# Nanobody design against a YcfA family protein

The target is a YcfA family protein from Caldicellulosiruptor acetigenus.

Target sequence: MSHIEKLLKNLEENPKHVSFTDLDKILKYFGFERREPKGGSSHVTYSHPLLTEILTIPKGSKHVKPIYAKKALKLINELKNNFGSDKNGL

Starting nanobody, numbered sequentially along the chain: QVQLVETGGGLVQAGGSLRLSCATSGFISNIMFWGWYRQAPGKERELVASINIFGTTNYADSVKGRFTISRDNAKNTISLEMNSLKPDDTAVYYCNIRTVYNLDKHNWGQGTQVTVSS

Computed backbone of the complex, before any changes:
Amino acid sequence: MSHIEKLLKNLEENPKHVSFTDLDKILKYFGFERREPKGGSSHVTYSHPLLTEILTIPKGSKHVKPIYAKKALKLINELKNNFGSDKNGL
Amino acid sequence: QVQLVETGGGLVQAGGSLRLSCATSGFISNIMFWGWYRQAPGKERELVASINIFGTTNYADSVKGRFTISRDNAKNTISLEMNSLKPDDTAVYYCNIRTVYNLDKHNWGQGTQVTVSS
Repeated sequence: MSHIEKLLKNLEENPKHVSFTDLDKILKYFGFERREPKGGSSHVTYSHPLLTEILTIPKGSKHVKPIYAKKALKLINELKNNFGSDKNGL
Repeated sequence: QVQLVETGGGLVQAGGSLRLSCATSGFISNIMFWGWYRQAPGKERELVASINIFGTTNYADSVKGRFTISRDNAKNTISLEMNSLKPDDTAVYYCNIRTVYNLDKHNWGQGTQVTVSS
């Protein structure tokens, strides 16, 4: 099982125990782009070309509050559903 | 930018085995789909096996039970284990990826020839 697969499994099973660093790795793996607004913003944002919703996560905590971990998982599952329509004819 | 290099093709007798490999370069985080395709002379290119970023695999009916796709993220490689080869498996085999930015755009390698003699 790859490192990312292990991190994703933990996000799915234990959203209360997800570090910001691990969530960042997961999101970047799935193609999200992180943006850090200038001017002392307390948040970072993640966007994805296939999604309209933007994920905003507070900075300054080593661990991500479960609500943000669950929002990230929701968006990752939305990506999975987009692949579930299988445009390649399988 | 992603670059693809297929290796492992060759001449093998029917019933034999081959293992194809495809080295992928570039940033792995923007690839959502990996596939092996093949094209025999006079035929259209067809999907043989695929795996997506979520680990879901799919196989053409003609190869189910004989071929296995696998992915090694640490080495940026995908592989196709081909067993119980038949002359009908003779084709040029292509590695393919699709990215988050253009899921309808195929990125092809140069291909590797597989020839199965009777």

All structures and outcomes here are computational predictions, and none has been confirmed by experiment.

## Candidate 1: F54Y

The binder's Phe54, in CDR2, rests against the target's helical residues Phe30, Leu79 and Lys80. Tyrosine is predicted to bind more weakly than the starting design, our initial reference, which we keep. No reliable pose emerges. The added hydroxyl may be hard to accommodate on this largely nonpolar patch.

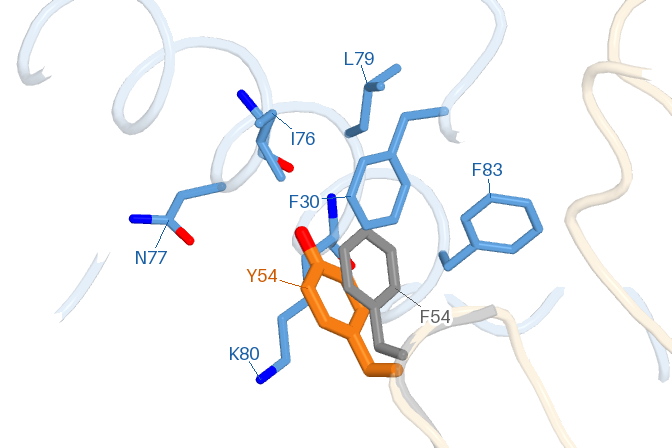
F54Y on the reference pose near target Phe30, Leu79 and Lys80, with the old side chain gray, the new one orange and target residues blue. Throughout, dashed lines are the polar contacts of just the one model drawn; the text counts only contacts that most of the models share.

## Candidate 2: R98F

Arg98, in the binder's CDR3, touches the target's loop residue Asn88. Phenylalanine gives a predicted loss and is set aside. Its complex is uncertain, but a rigid, nonpolar ring is plausibly a poor partner for a polar loop.

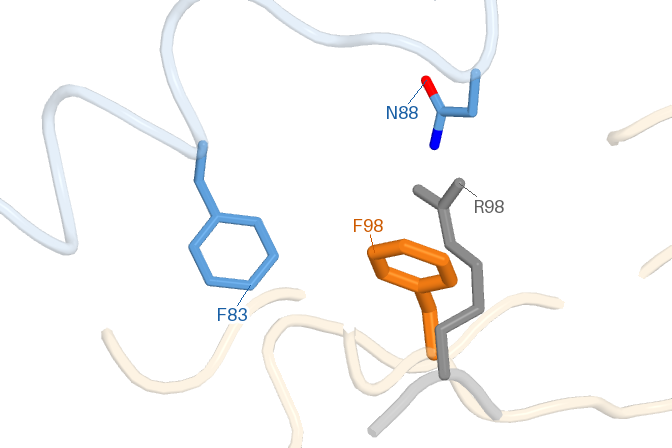
R98F on the reference pose, beside target Phe83 and Asn88.

## Candidate 3: D104K

The binder's Asp104, also in CDR3, has no consistent contact with the target. Reversing its charge is predicted to be advantageous, and this candidate becomes the reference. Lys104 makes no steady contact either, and binder Arg98 loses touch with target Asn88, so the contacts do not explain the gain.

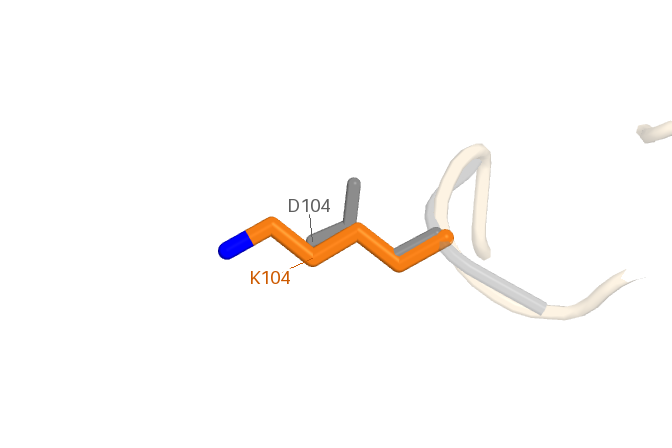
D104K with the earlier binder placed on the candidate's pose and no target residue close enough to draw.

## Candidate 4: F33L

In the binder's CDR1, Phe33 lies against target Asn88. Leucine is predicted to be tolerated, with no clear gain, so the reference stands. The smaller side chain only grazes Asn88, suggesting that this contact contributes little in the present pose.

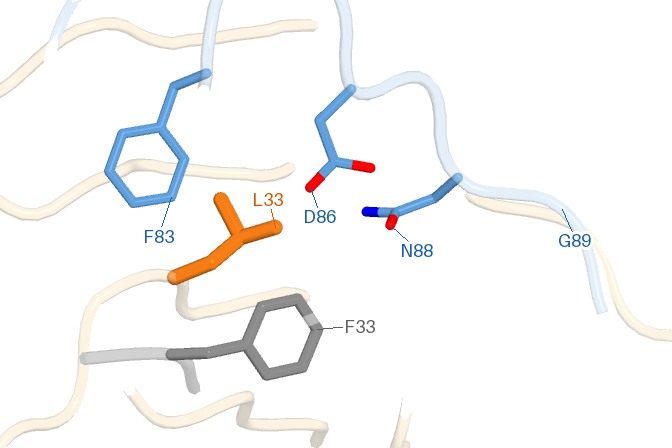
F33L among target Phe83, Asp86, Asn88 and Gly89.

## Candidate 5: F54M

Binder Phe54 now touches target Phe83 as well as Phe30, Leu79 and Lys80. Methionine is predicted to be very damaging and is dropped. It yields no dependable pose. Since methionine is also hydrophobic, the patch probably needs the shape of a flat ring as well.

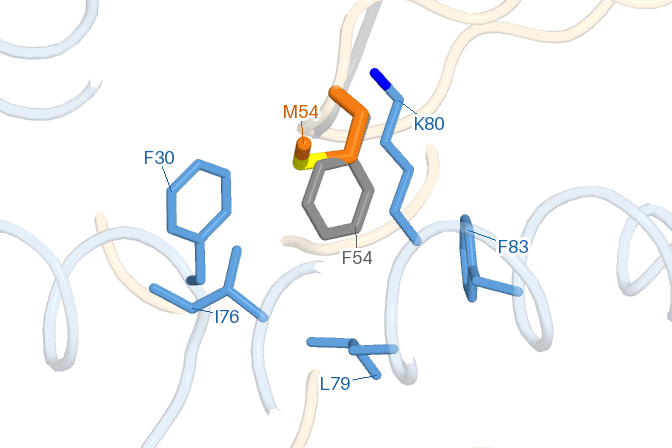
M54 from F54M on the reference pose, near target Phe30, Ile76, Leu79, Lys80 and Phe83.

## Candidate 6: N52Q

The binder's Asn52, in CDR2, sits against target Phe83. With glutamine, the nanobody is predicted to bind far more weakly, and we retain asparagine. The complex cannot be placed with confidence. Glutamine keeps the amide but adds a methylene, so crowding is a likely cause.

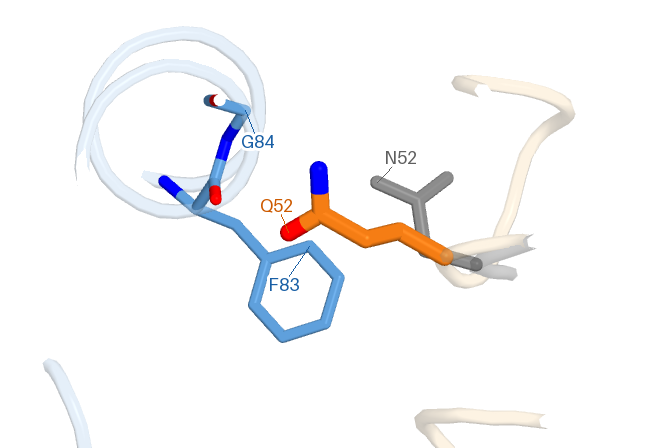
N52Q on the reference pose, next to target Phe83 and Gly84.

## Candidate 7: F54E

This change puts glutamate in place of binder Phe54, which contacts target Phe30, Leu79, Lys80 and Phe83. A large predicted loss rules it out, and no clear binding mode remains. Any attraction to Lys80 apparently cannot repay the cost of losing the ring and bringing a charge against nonpolar residues.

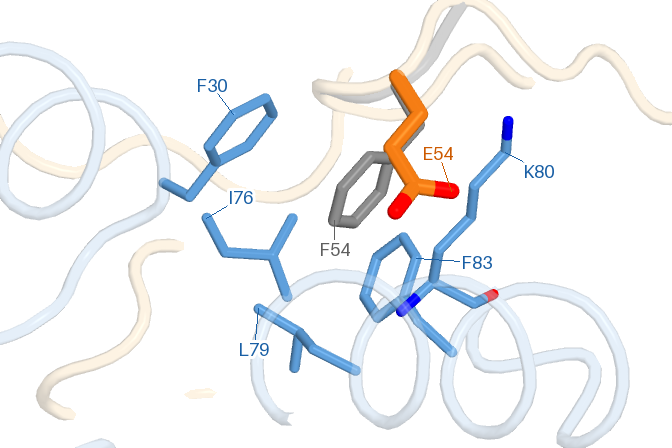
F54E on the reference pose, near target Phe30, Ile76, Leu79, Lys80 and Phe83.

## Candidate 8: F54D

Here aspartate replaces binder Phe54 against the same four target residues. It too is predicted to be strongly damaging, leaving the reference unchanged. The pose is again unresolved. A short, charged side chain would cover little of the hydrophobic surface and be costly to strip of water.

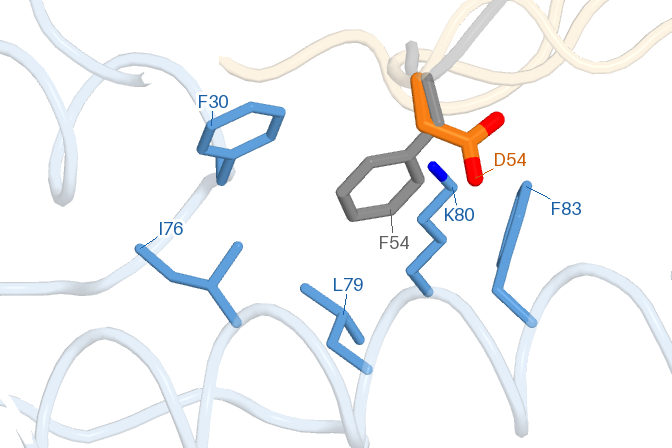
F54D on the reference pose, near target Phe30, Ile76, Leu79, Lys80 and Phe83.

## Candidate 9: N58Q

Asn58, in the binder's CDR2, just brushes target Lys87. Glutamine leaves predicted binding about the same and is not adopted. It hydrogen bonds to the backbone of target Asp86, while binder Phe54 adds a contact with target Ile76. The new bond may simply replace one to water, for little net benefit.

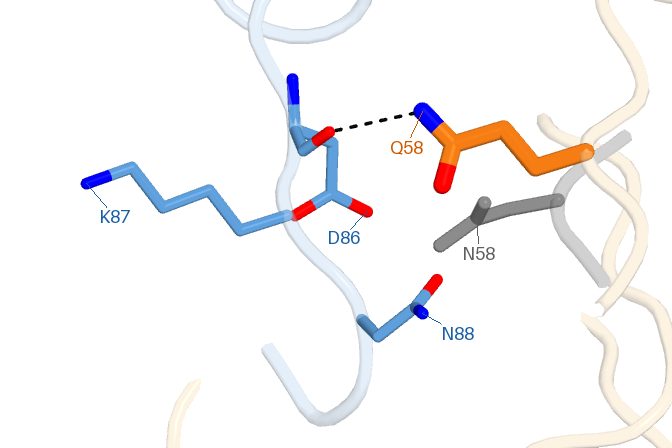
N58Q beside target Asp86, Lys87 and Asn88.

## Candidate 10: N52G

Glycine removes the side chain of binder Asn52, which leans on target Phe83. The candidate is predicted to bind much more tightly and becomes the reference, carrying D104K/N52G.

Gly52 has no steady target contact, but the pose shifts. In the binder's CDR1, Met32 gains target Leu79, and Phe33 gains target Gly84 and Ser85. Together with the glutamine result, this suggests that a side chain here obstructs a better fit, although glycine's backbone freedom may also help.

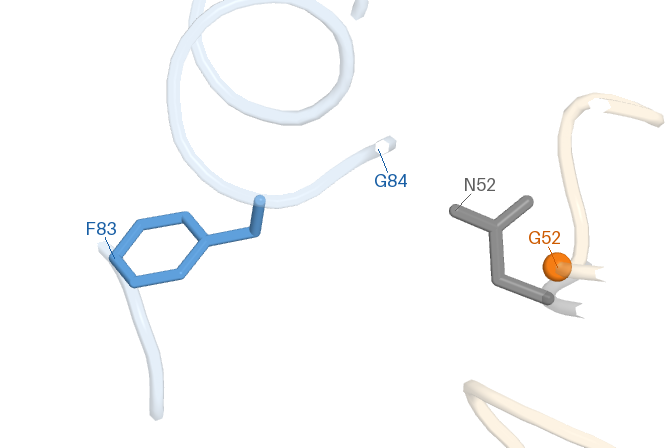
N52G next to target Phe83 and Gly84.

## Candidate 11: I53F

The binder's Ile53, in CDR2, packs against the target's helical Tyr29 and Phe30. Phenylalanine brings a large predicted loss, so isoleucine stays. No trustworthy pose is found. Despite the aromatic neighbors, the space may suit a compact, branched side chain better than another ring.

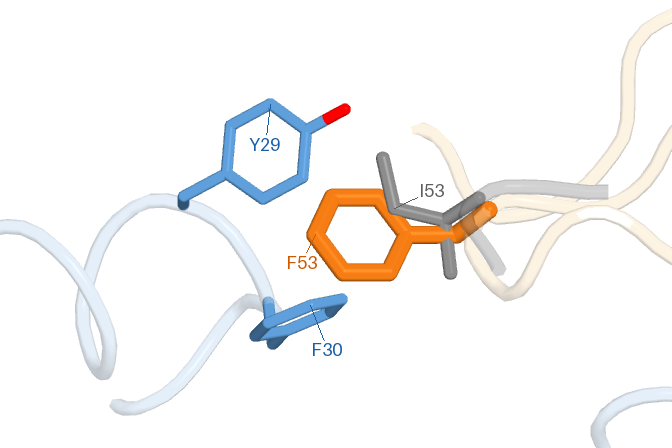
I53F on the reference pose, beside target Tyr29 and Phe30.

## Candidate 12: N58Q

In the shifted pose, binder Asn58 lightly touches target Asp86. Glutamine is once more predicted to be tolerated without improving on the reference, and is not kept. It packs against Asp86 and hydrogen bonds to its backbone, while binder Tyr101 loses its packing against target Glu33. These small differences may offset each other.

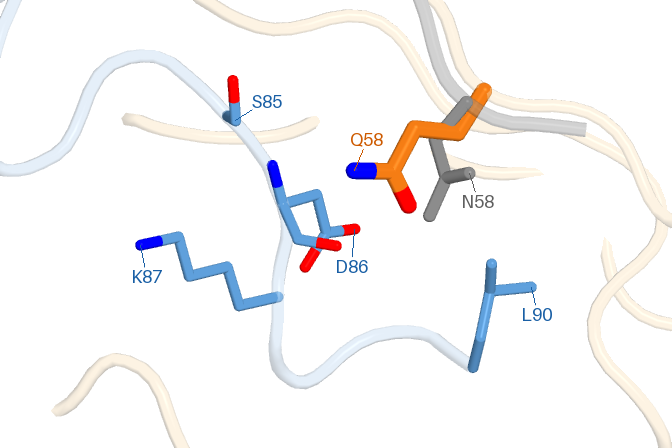
N58Q among target Ser85, Asp86, Lys87 and Leu90.

## Candidate 13: F33L

Binder Phe33 now lies along the target's loop at Gly84, Ser85 and Asp86. This time leucine is predicted to be severely damaging and is discarded. It produces no reliable complex. The ring seems to matter more once it covers this stretch of loop, so a change tolerated in one pose needs retesting in another.

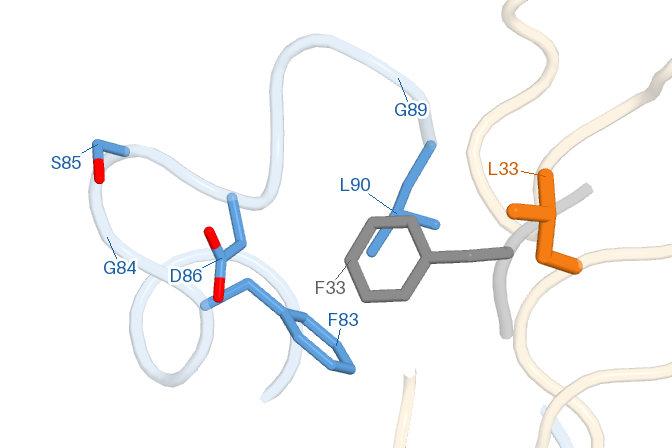
F33L near target Phe83, Gly84, Ser85, Asp86, Gly89 and Leu90.

## Candidate 14: N58E

Glutamate replaces binder Asn58, which makes only glancing contact with target Asp86. Predicted binding is far weaker, and the reference holds. The pose is uncertain, but because the similarly sized glutamine is tolerated, repulsion from Asp86 is the likely reason.

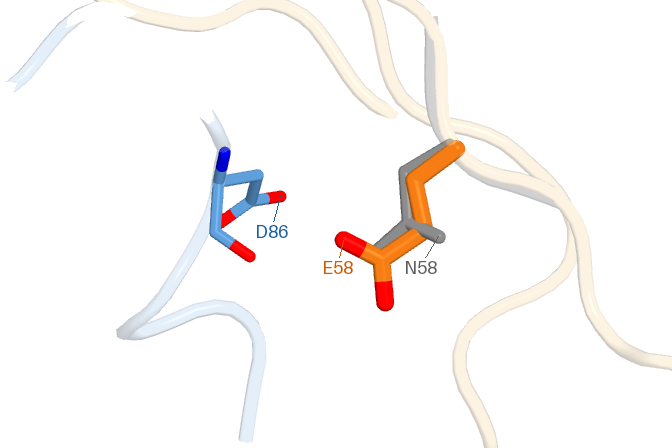
N58E on the reference pose, beside target Asp86.

## Candidate 15: F54P

In the current reference, binder Phe54 contacts target Phe30, Ile76, Leu79 and Lys80. Proline causes a large predicted loss and is not retained. The nanobody is modelled in a different pose, with Pro54 against target Glu5, Leu8 and Glu12. Losing the aromatic ring probably removes an anchor, and proline may also distort CDR2.

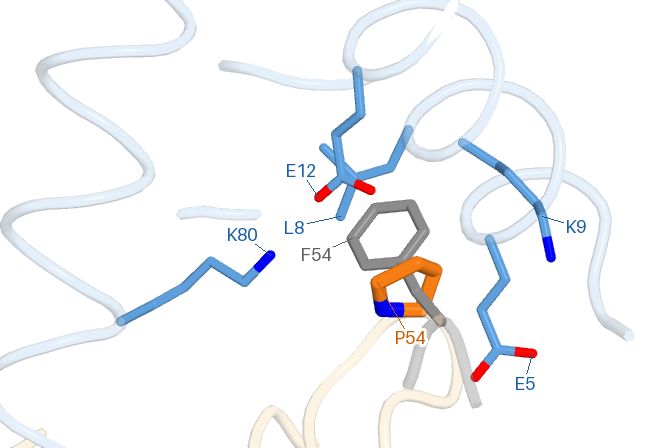
F54P with the earlier binder placed on the candidate's pose, near target Glu5, Leu8, Lys9, Glu12 and Lys80.

## Candidate 16: R98S

Binder Arg98 now forms a salt bridge with target Asp86 and a hydrogen bond to the backbone of target Asn88. Serine is predicted to be highly damaging, so arginine remains. No convincing pose results. Serine, like the phenylalanine tried earlier, lacks the long, positively charged side chain that appears to suit this loop.

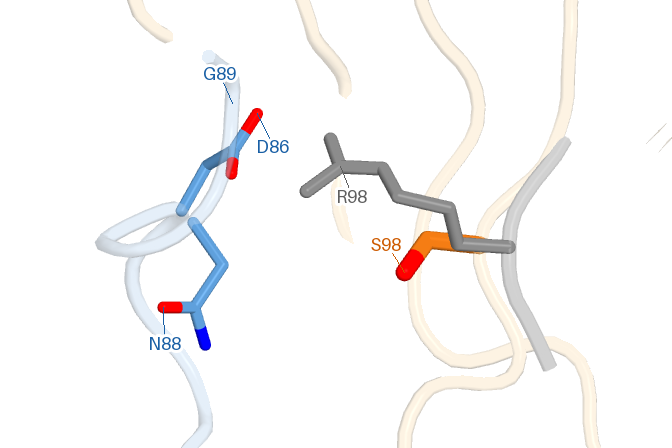
R98S on the reference pose, near target Asp86, Asn88 and Gly89.

## Candidate 17: K104G

The binder's Lys104 has come to rest against target Asn88. With glycine, the design is predicted to bind much more weakly, and we keep lysine. The complex is poorly defined. The change removes a contact and a positive charge and may loosen CDR3, and these effects cannot be separated here.

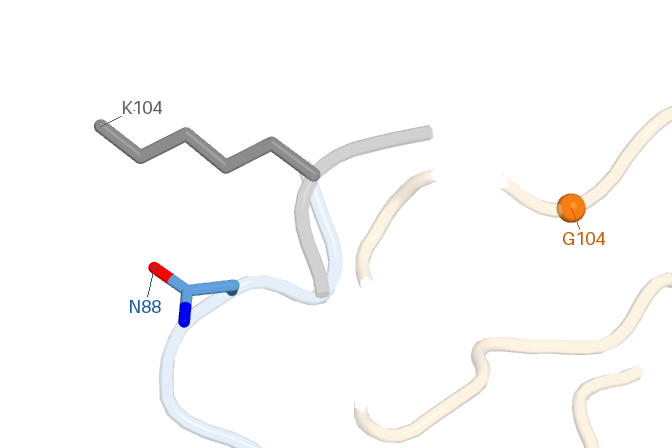
K104G on the reference pose, beside target Asn88.

## The final design

The best design is candidate 10, carrying D104K/N52G. It has a confidently modelled interface and is predicted to bind far more tightly than the starting nanobody.

Final sequence: QVQLVETGGGLVQAGGSLRLSCATSGFISNIMFWGWYRQAPGKERELVASIGIFGTTNYADSVKGRFTISRDNAKNTISLEMNSLKPDDTAVYYCNIRTVYNLKKHNWGQGTQVTVSS

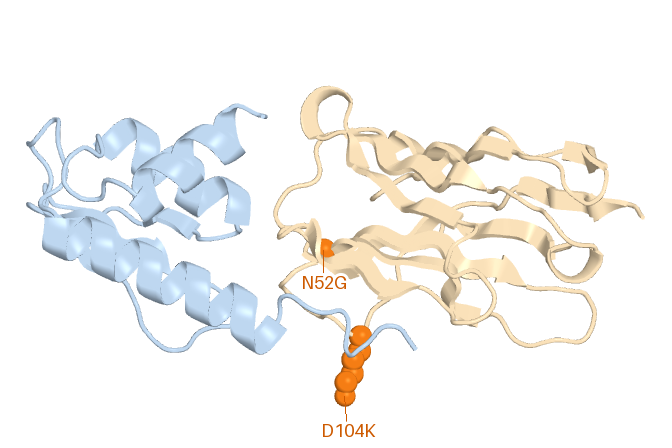
The final complex, with the target pale blue, the binder pale orange and the side chains that differ from the start as orange spheres.

## What this target wants from a binder

The predictions favor hydrophobic cover for the target's helices. Binder Phe54 sits on Phe30, Ile76, Leu79 and Lys80, and every replacement tried gives a predicted loss. Beside it, the branched Ile53 fits against target Tyr29 and Phe30. Glycine at binder position 52 appears to make room for this face to settle, with Met32 reaching target Leu50, Leu79 and Phe83.

Along the target loop from Gly84 to Gly89, the predictions favor the binder's aromatic Phe33 and positively charged Arg98 and Lys104. Binder position 58 accepts either neutral amide.

Other modelled contacts remain untested by any change. Binder Val100, Tyr101 and Leu103 cover the target loop from His48 to Leu50. Hydrogen bonds link binder Tyr37, Ser50, Arg71 and Tyr101 to the target's Gly89 backbone, Asp86, Tyr29 and Glu33, respectively.

On the binder, the predictions argue against bulk at 52, a ring at 53, replacing Phe54, an acid at 58 near target Asp86, and trimming Phe33, Arg98 or Lys104 in the final pose.